Client: Which surface of the target does the binder cover?

Consultant: Mostly a face of beta strands, with the loops at its edges. The target is an SRPBCC domain-containing protein from an unclassified Leucobacter, and a 63-residue minibinder lays two helices across it. All structures and outcomes here are computed, not measured.

Client: The target sequence is: MIPLGPVVARTRTVASRELVWDFIADAEKRETWWPDLNLTAELGAELTEQWSEGDGDAAVGRDAYGTVDVCSMGHAIGFRWRERGDETETAVLITLRAFDGGTSVTVTETGFDKLPNGAARASASLEGWSALLRYLIEALAARVPKPASPASEPAAEPAA

The starting binder is: MYEIDLSGLNPEEQKEFEKLMKQVNKHLKRFFDSDSPDYFRILKQVYESFADKEDEDVTFERV

Co-folded model of the target and the binder:
């Protein structure tokens, strides 16, 4: 079988690598932008992502579980997970790269070629990561130091 | 083939990079042959996370 390529989502922020890492790895900071992820940033730790919206047949949601298998403070965190009912996992890797002016965050998810409806699920994954990365940028913008007034200026970095 | 030049990292960074690469290789091995272009791209991303950020002659364009 020819594998689907990885899903890749990327963003940039003026926040330091250390601050970005804290917003991904620390549960209290992560709650501000990804509250439904229950994760401890430690090799072998179990994780879940669970949420639902709507009622009955219109309900949408997520019920995923997995294990952290990559953890390098300030550089990378990775986990393998599956949604309940899937027979195989996908693998997620989040990497940080410092550059002049901030931090680049890249999310890579691999393994959709082994899932039923893999292309559609990969497309949904890209949309989901893109939205989560926007929320991360917004949460970081609220924490980047500003003179005197916390609400007076835009902090978001333009997309590339 | 996979010889990554680690001379831009201090010894502690080299140890952490090697530890991370073992984790990443294990994380990815079920999904790629070792000669896959996507596999190499992901390994490069991990290296770039550790590379010393010299003033690269990145073009004057900032996003």
């Amino acid at each position: 079988m020819i594998p689907l390529g990885p899903v890749v989502a990327r963003t940039r922020t003026v926040a330091s690598r250390e601050l970005v890492w804290d917003f991904i790895a620390d549960a209290e900071k992560r709650e501000t932008w990804w509250p439904d992820l229950n994760l401890t940033a430690e090799l072998g730790a179990e994780l879940t992502e669970q949420w639902s919206e709507g009622d009955g047949d219109a309900a949408v949601g997520r019920d995923a579980y997995g294990t952290v298998d990559v953890c390098s403070m300030g550089h990378a965190i990775g986990f393998r997970w599956r949604e309940r009912g899937d027979e195989t996992e996908t693998a997620v890797l989040i990497t940080l790269r410092a550059f002049d002016g901030g931090t680049s965050v890249t999310v890579t998810e691999t393994g959709f070629d082994k899932l039923p409806n893999g292309a559609a699920r990969a497309s949904a994954s890209l949309e989901g990561w893109s939205a989560l990365l926007r929320y991360l940028i917004e949460a970081l913008a609220a924490r980047v130091p500003k003179p005197a007034s916390p609400a007076s200026e835009p902090a978001a970095e333009p997309a590339a | 083939m996979y010889e990554i030049d680690l001379s831009g990292l201090n010894p502690e960074e080299q140890k952490e990079f090697e530890k991370l690469m073992k984790q990443v290789n294990k994380h990815l091995k079920r999904f790629f042959d070792s000669d896959s272009p996507d596999y190499f791209r992901i390994l490069k991303q991990v290296y770039e996370s550790f590379a010393d950020k010299e003033d690269e002659d990145v073009t004057f364009e900032r996003v």

In the first trial, what's the likely effect of mutating the binder's glutamine 23 to tyrosine and serine 49 to tyrosine?

Consultant: Likely a large loss in binding, with no reliable pose. Gln23 normally rests on the target's Leu43 and Val70 and hydrogen-bonds to its Cys71 backbone, while Ser49 bonds to its Arg17, His75 and Leu96. Bulky rings may not fit, though either could be responsible.

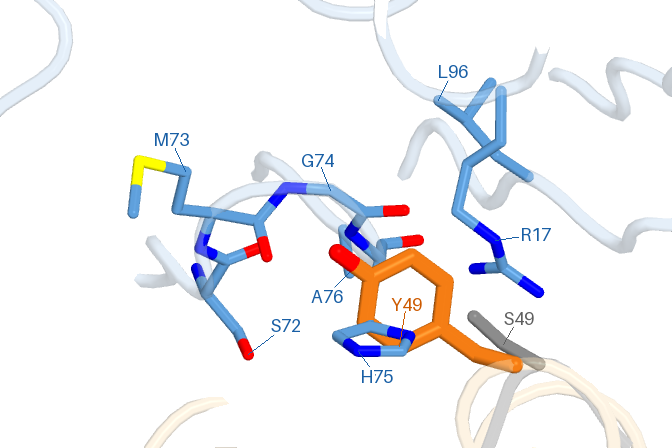
Serine 49 to tyrosine, overlaid on the earlier pose near target Arg17, His75 and Leu96, with the old side chain gray, the new orange and the target blue. In every panel, a dashed line is a polar contact in that particular model; the text follows the consensus of the predictions, so the two can differ.

Client: Would isoleucine 42 to threonine and glutamine 45 to glycine hurt how the binder sticks?

Consultant: Yes, they're predicted to hurt. In the second helix, Ile42 lies against target Thr108 and Gln45 against target Thr106. Threonine only grazes the surface and glycine has no lasting contact, so the shorter residues probably leave this patch uncovered.

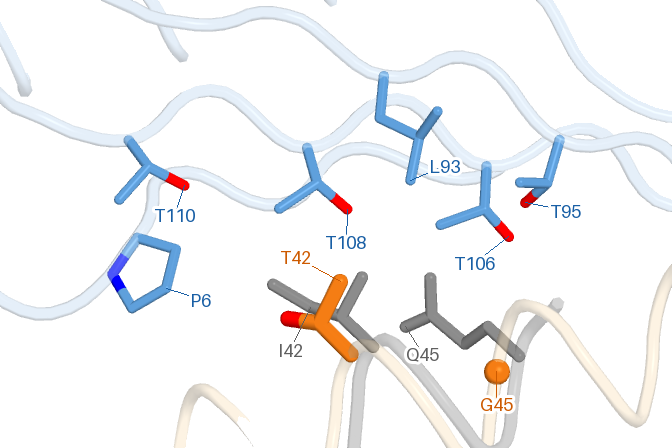
Isoleucine 42 to threonine and glutamine 45 to glycine, near target Thr106 and Thr108.

Client: Is it bad news to mutate phenylalanine 31 to isoleucine, aspartate 38 to serine, phenylalanine 50 to leucine and lysine 53 to glutamate?

Consultant: Yes, very bad news for predicted binding. Binder position 31 loses target Thr90, and positions 32 and 38 loosen from target Pro6. Leu50 still meets target His75, and Glu53 gains a backbone hydrogen bond to target Arg97. Blame can't be assigned to one mutation.

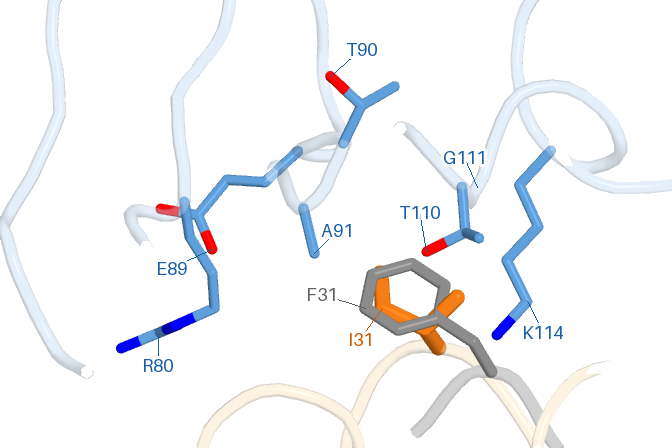
Phenylalanine 31 to isoleucine, near target Thr90, Ala91 and Thr110.

Client: What should I expect from glutamine 23 to alanine, leucine 28 to alanine, glutamate 48 to aspartate and phenylalanine 50 to arginine?

Consultant: Likely a large loss, without a dependable pose. Leu28 and Glu48 only skim the target to begin with. Removing Gln23's hydrogen bond, or replacing the ring that lies against target His75 with a charge, seems the likelier cause.

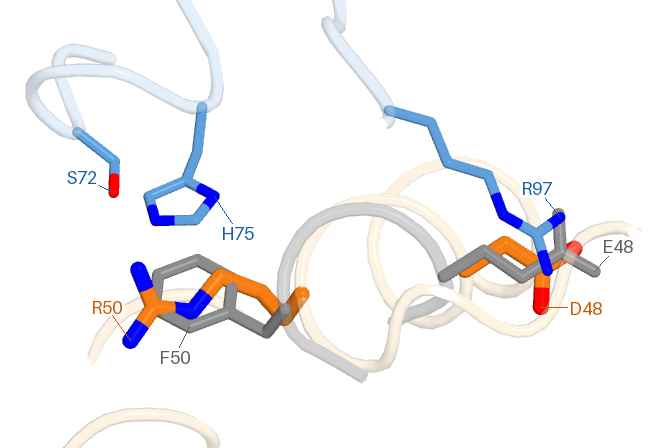
Phenylalanine 50 to arginine and glutamate 48 to aspartate, near target His75 and Arg97.

Client: Would histidine 27 to glutamine and phenylalanine 31 to asparagine weaken binding?

Consultant: Yes, severely by prediction, and no convincing pose emerges. His27, in the first helix, hydrogen-bonds to target Asp69 and nestles among Val70, Gly78, Phe79, Ala91 and Val92 there. A flexible amide may not replace a ring that both packs and bonds, though Phe31's packing is disturbed too.

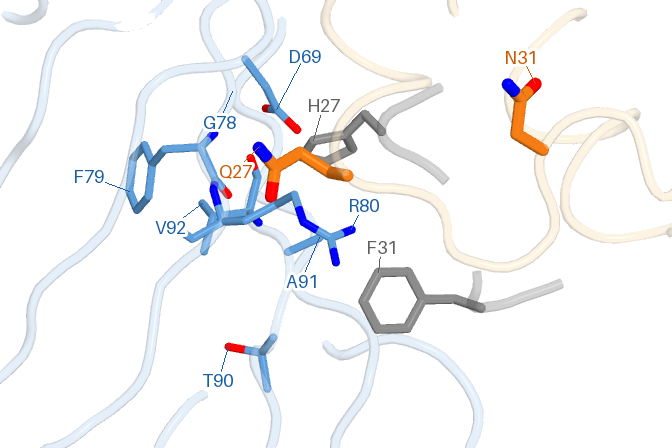
Histidine 27 to glutamine and phenylalanine 31 to asparagine, overlaid on the earlier pose near target Asp69, Phe79 and Ala91.

Client: Are valine 24 to threonine and arginine 62 to lysine bad news?

Consultant: Neither good nor bad, by prediction. Val24 sits against target Val70, which the similarly shaped threonine only brushes, apparently at little cost. Binder position 62 has no lasting contact either way.

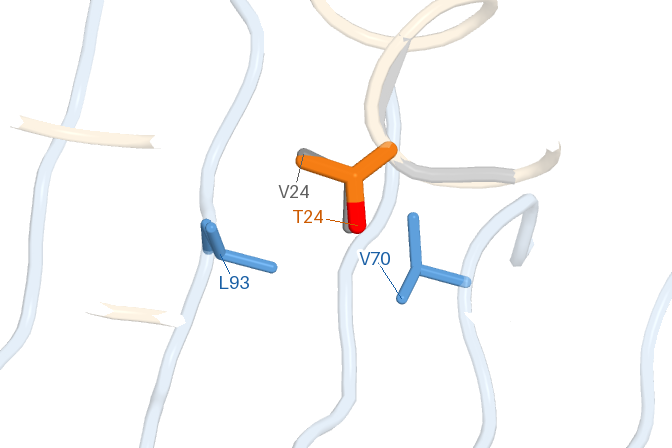
Valine 24 to threonine, near target Val70 and Leu93.

Client: What's the likely effect of phenylalanine 31 to isoleucine, valine 46 to phenylalanine, lysine 53 to valine and arginine 62 to tyrosine?

Consultant: Likely a large loss, with no trustworthy pose. Val46 lightly touches target Leu93 and Thr95, so a ring might crowd them. Ile31 now features in two poor variants, but never alone.

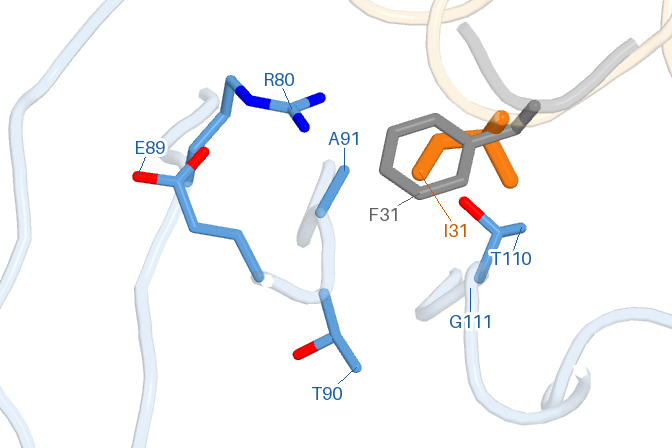
Phenylalanine 31 to isoleucine, near target Thr90, Thr110 and Gly111.

Client: Would serine 49 to alanine hurt?

Consultant: No, it should help, and it becomes the running best. Binder position 49 keeps only its backbone hydrogen bond to target His75, but now packs against target Thr95 and Arg97. Considering the tyrosine variant too, I infer that this spot suits a small nonpolar side chain.

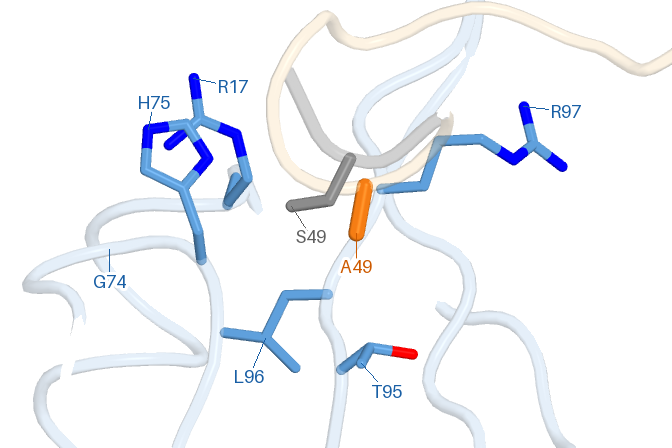
Serine 49 to alanine, near target His75, Thr95 and Arg97.

Client: Keeping Ala49, is it bad news to add methionine 21 to phenylalanine, aspartate 52 to glycine, lysine 53 to arginine and glutamate 61 to arginine?

Consultant: No, it's predicted to be good news, and all four enter the running best. Binder positions 21 and 61 make no lasting contact, and 53 still grazes target Arg97. Gly52 gives up aspartate's salt bridge to target Arg17, and Ala49 loses its hydrogen bond. However, Glu54 settles against target Arg97, and Arg30's backbone bonds to target Lys114. Glycine may let the loop rearrange, but no mutation is isolated.

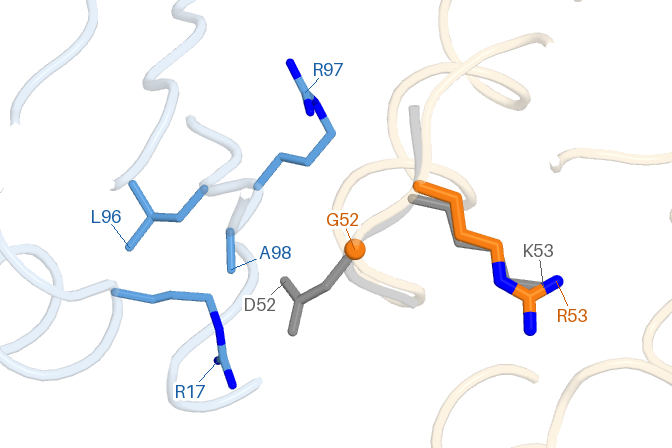
Aspartate 52 to glycine and lysine 53 to arginine, near target Arg17, Arg97 and Ala98.

Client: What about phenylalanine 31 to threonine with phenylalanine 32 to leucine?

Consultant: Likely a gain, and both are carried forward. At the first helix's end, Thr31 covers less than the ring but adds a hydrogen bond to target Thr110. Leu32 keeps target Thr110 and releases Pro6, while Arg30 trades target Lys114 for Arg80. A well-placed hydroxyl, which isoleucine and asparagine lack, may explain it, though Leu32 could contribute.

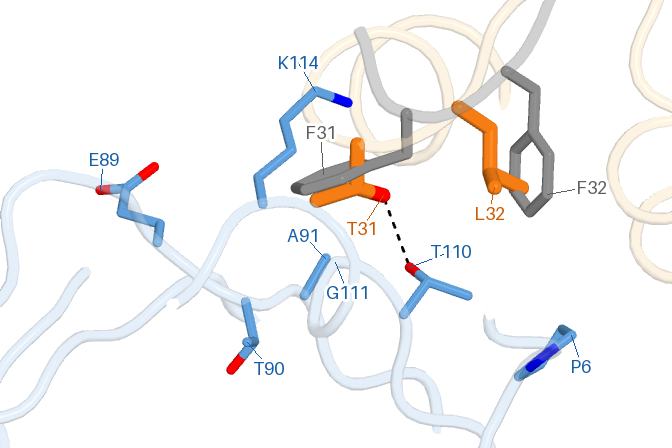
Phenylalanine 31 to threonine and phenylalanine 32 to leucine, near target Pro6, Thr110 and Gly111.

Client: Would arginine 41 to alanine hurt?

Consultant: No, likely no real effect, so the running best stands. Arg41 only brushes target Pro6, leaving alanine little to lose.

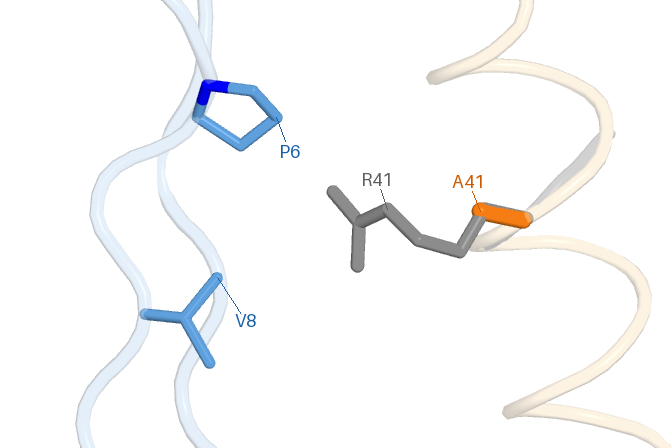
Arginine 41 to alanine, near target Pro6 and Val8.

Client: Are glutamate 48 to arginine and arginine 53 to glutamate bad news?

Consultant: Neither good nor bad in the predictions. Both original residues skim target Arg97. Arg48 brings a like charge near it and Glu53 drifts out of contact, but water probably screens charges at this edge.

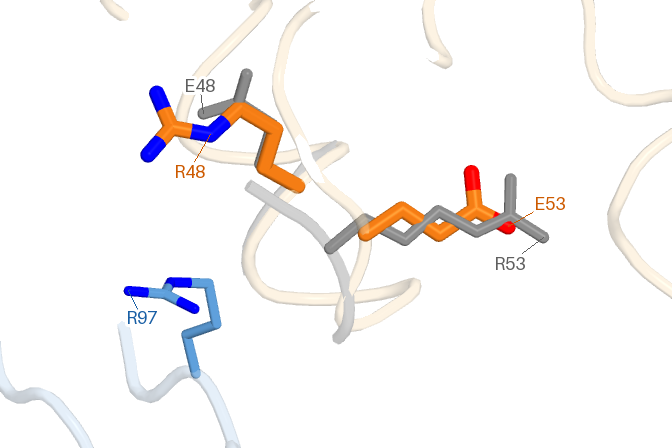
Glutamate 48 to arginine and arginine 53 to glutamate, near target Arg97.

Client: What's the likely effect of proline 11 to glycine and arginine 30 to histidine?

Consultant: Likely no real change. Binder position 11 stays clear of the target. His30 lies against target Arg80 as arginine does, and removing the like-charge pairing brings no evident benefit.

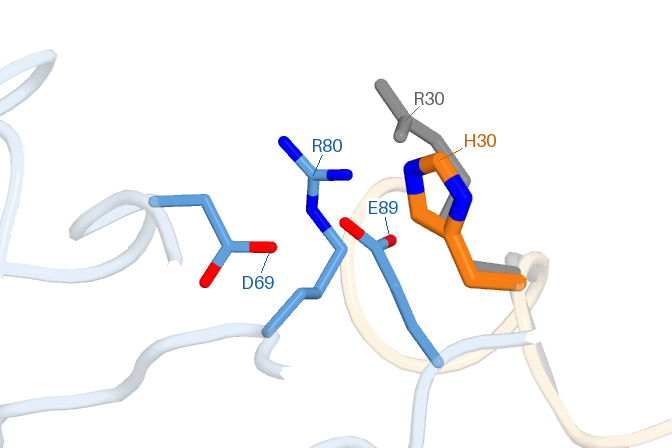
Arginine 30 to histidine, near target Asp69, Arg80 and Glu89.

Client: Would arginine 30 to histidine hurt alongside glutamate 54 to aspartate?

Consultant: No, likely no real effect. His30 again meets target Arg80. The shorter Asp54 loses glutamate's packing on target Arg97 but keeps the salt bridge, suggesting that charge matters more than length here.

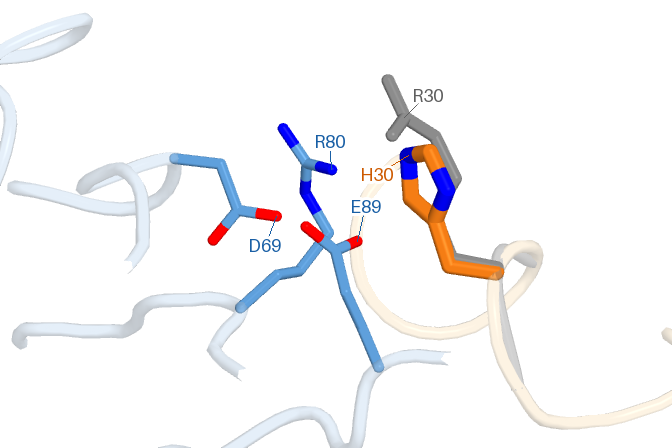
Arginine 30 to histidine, beside target Arg80 and Glu89.

Client: Is leucine 20 to asparagine bad news?

Consultant: Yes, a large predicted loss. Both residues touch target Ser72, so the contacts don't explain it. Leucine may supply nonpolar cover or stabilize the first helix, and asparagine is poor at both.

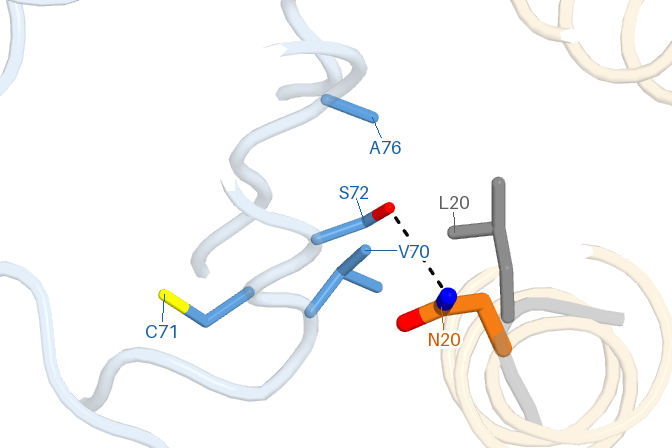
Leucine 20 to asparagine, near target Val70, Cys71 and Ser72.

Client: What's the likely effect of arginine 30 to histidine alone?

Consultant: Likely no real change. Either side chain rests on target Arg80, so the nearby like charge appears to cost little.

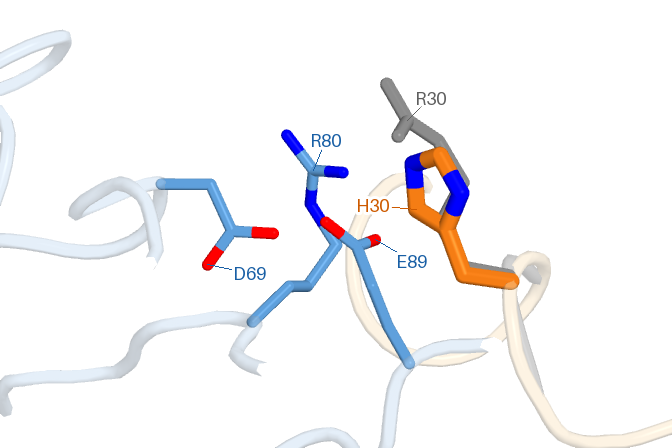
Arginine 30 to histidine, with target Asp69, Arg80 and Glu89.

Client: Which design is best overall?

Consultant: The one carrying Phe21, Thr31, Leu32, Ala49, Gly52, Arg53 and Arg61. It is predicted to bind far better than the start, with a confidently modelled interface.

Its sequence is: MYEIDLSGLNPEEQKEFEKLFKQVNKHLKRTLDSDSPDYFRILKQVYEAFAGREDEDVTFRRV

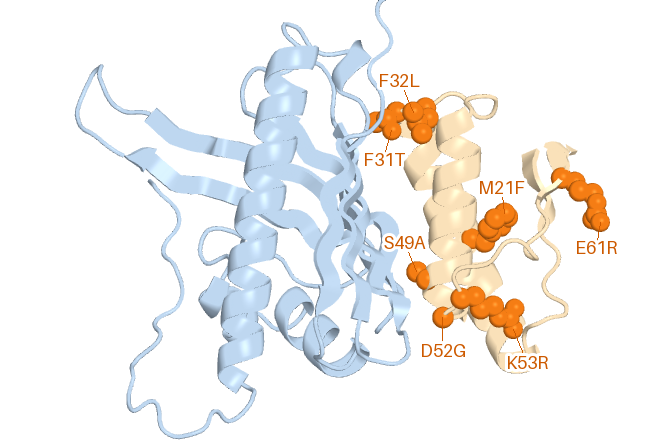
The final complex, with the target pale blue, the binder pale orange and side chains that differ from the start as orange spheres.

Client: So what does this target want from a binder?

Consultant: On the binder's first helix, the predictions favor leucine at 20, glutamine at 23 reaching the target's Cys71 backbone, and histidine at 27 bonding to target Asp69. They also favor threonine at 31 with leucine at 32, both against target Thr110.

On the second helix, they favor Ile42 and Gln45 covering target Thr108 and Thr106, a small nonpolar residue at 49, and Phe50 against target His75. An acidic residue at 54 pairs with target Arg97. Binder positions 24, 30, 41, 48 and 53 tolerate at least some change.

They argue against asparagine at 20, bulk at 46 or 49, shortening 42 and 45 together, and replacing Gln23, His27 or Phe50. Only the evidence for Leu20 and Ala49 comes from single mutations, so the other preferences are less certain.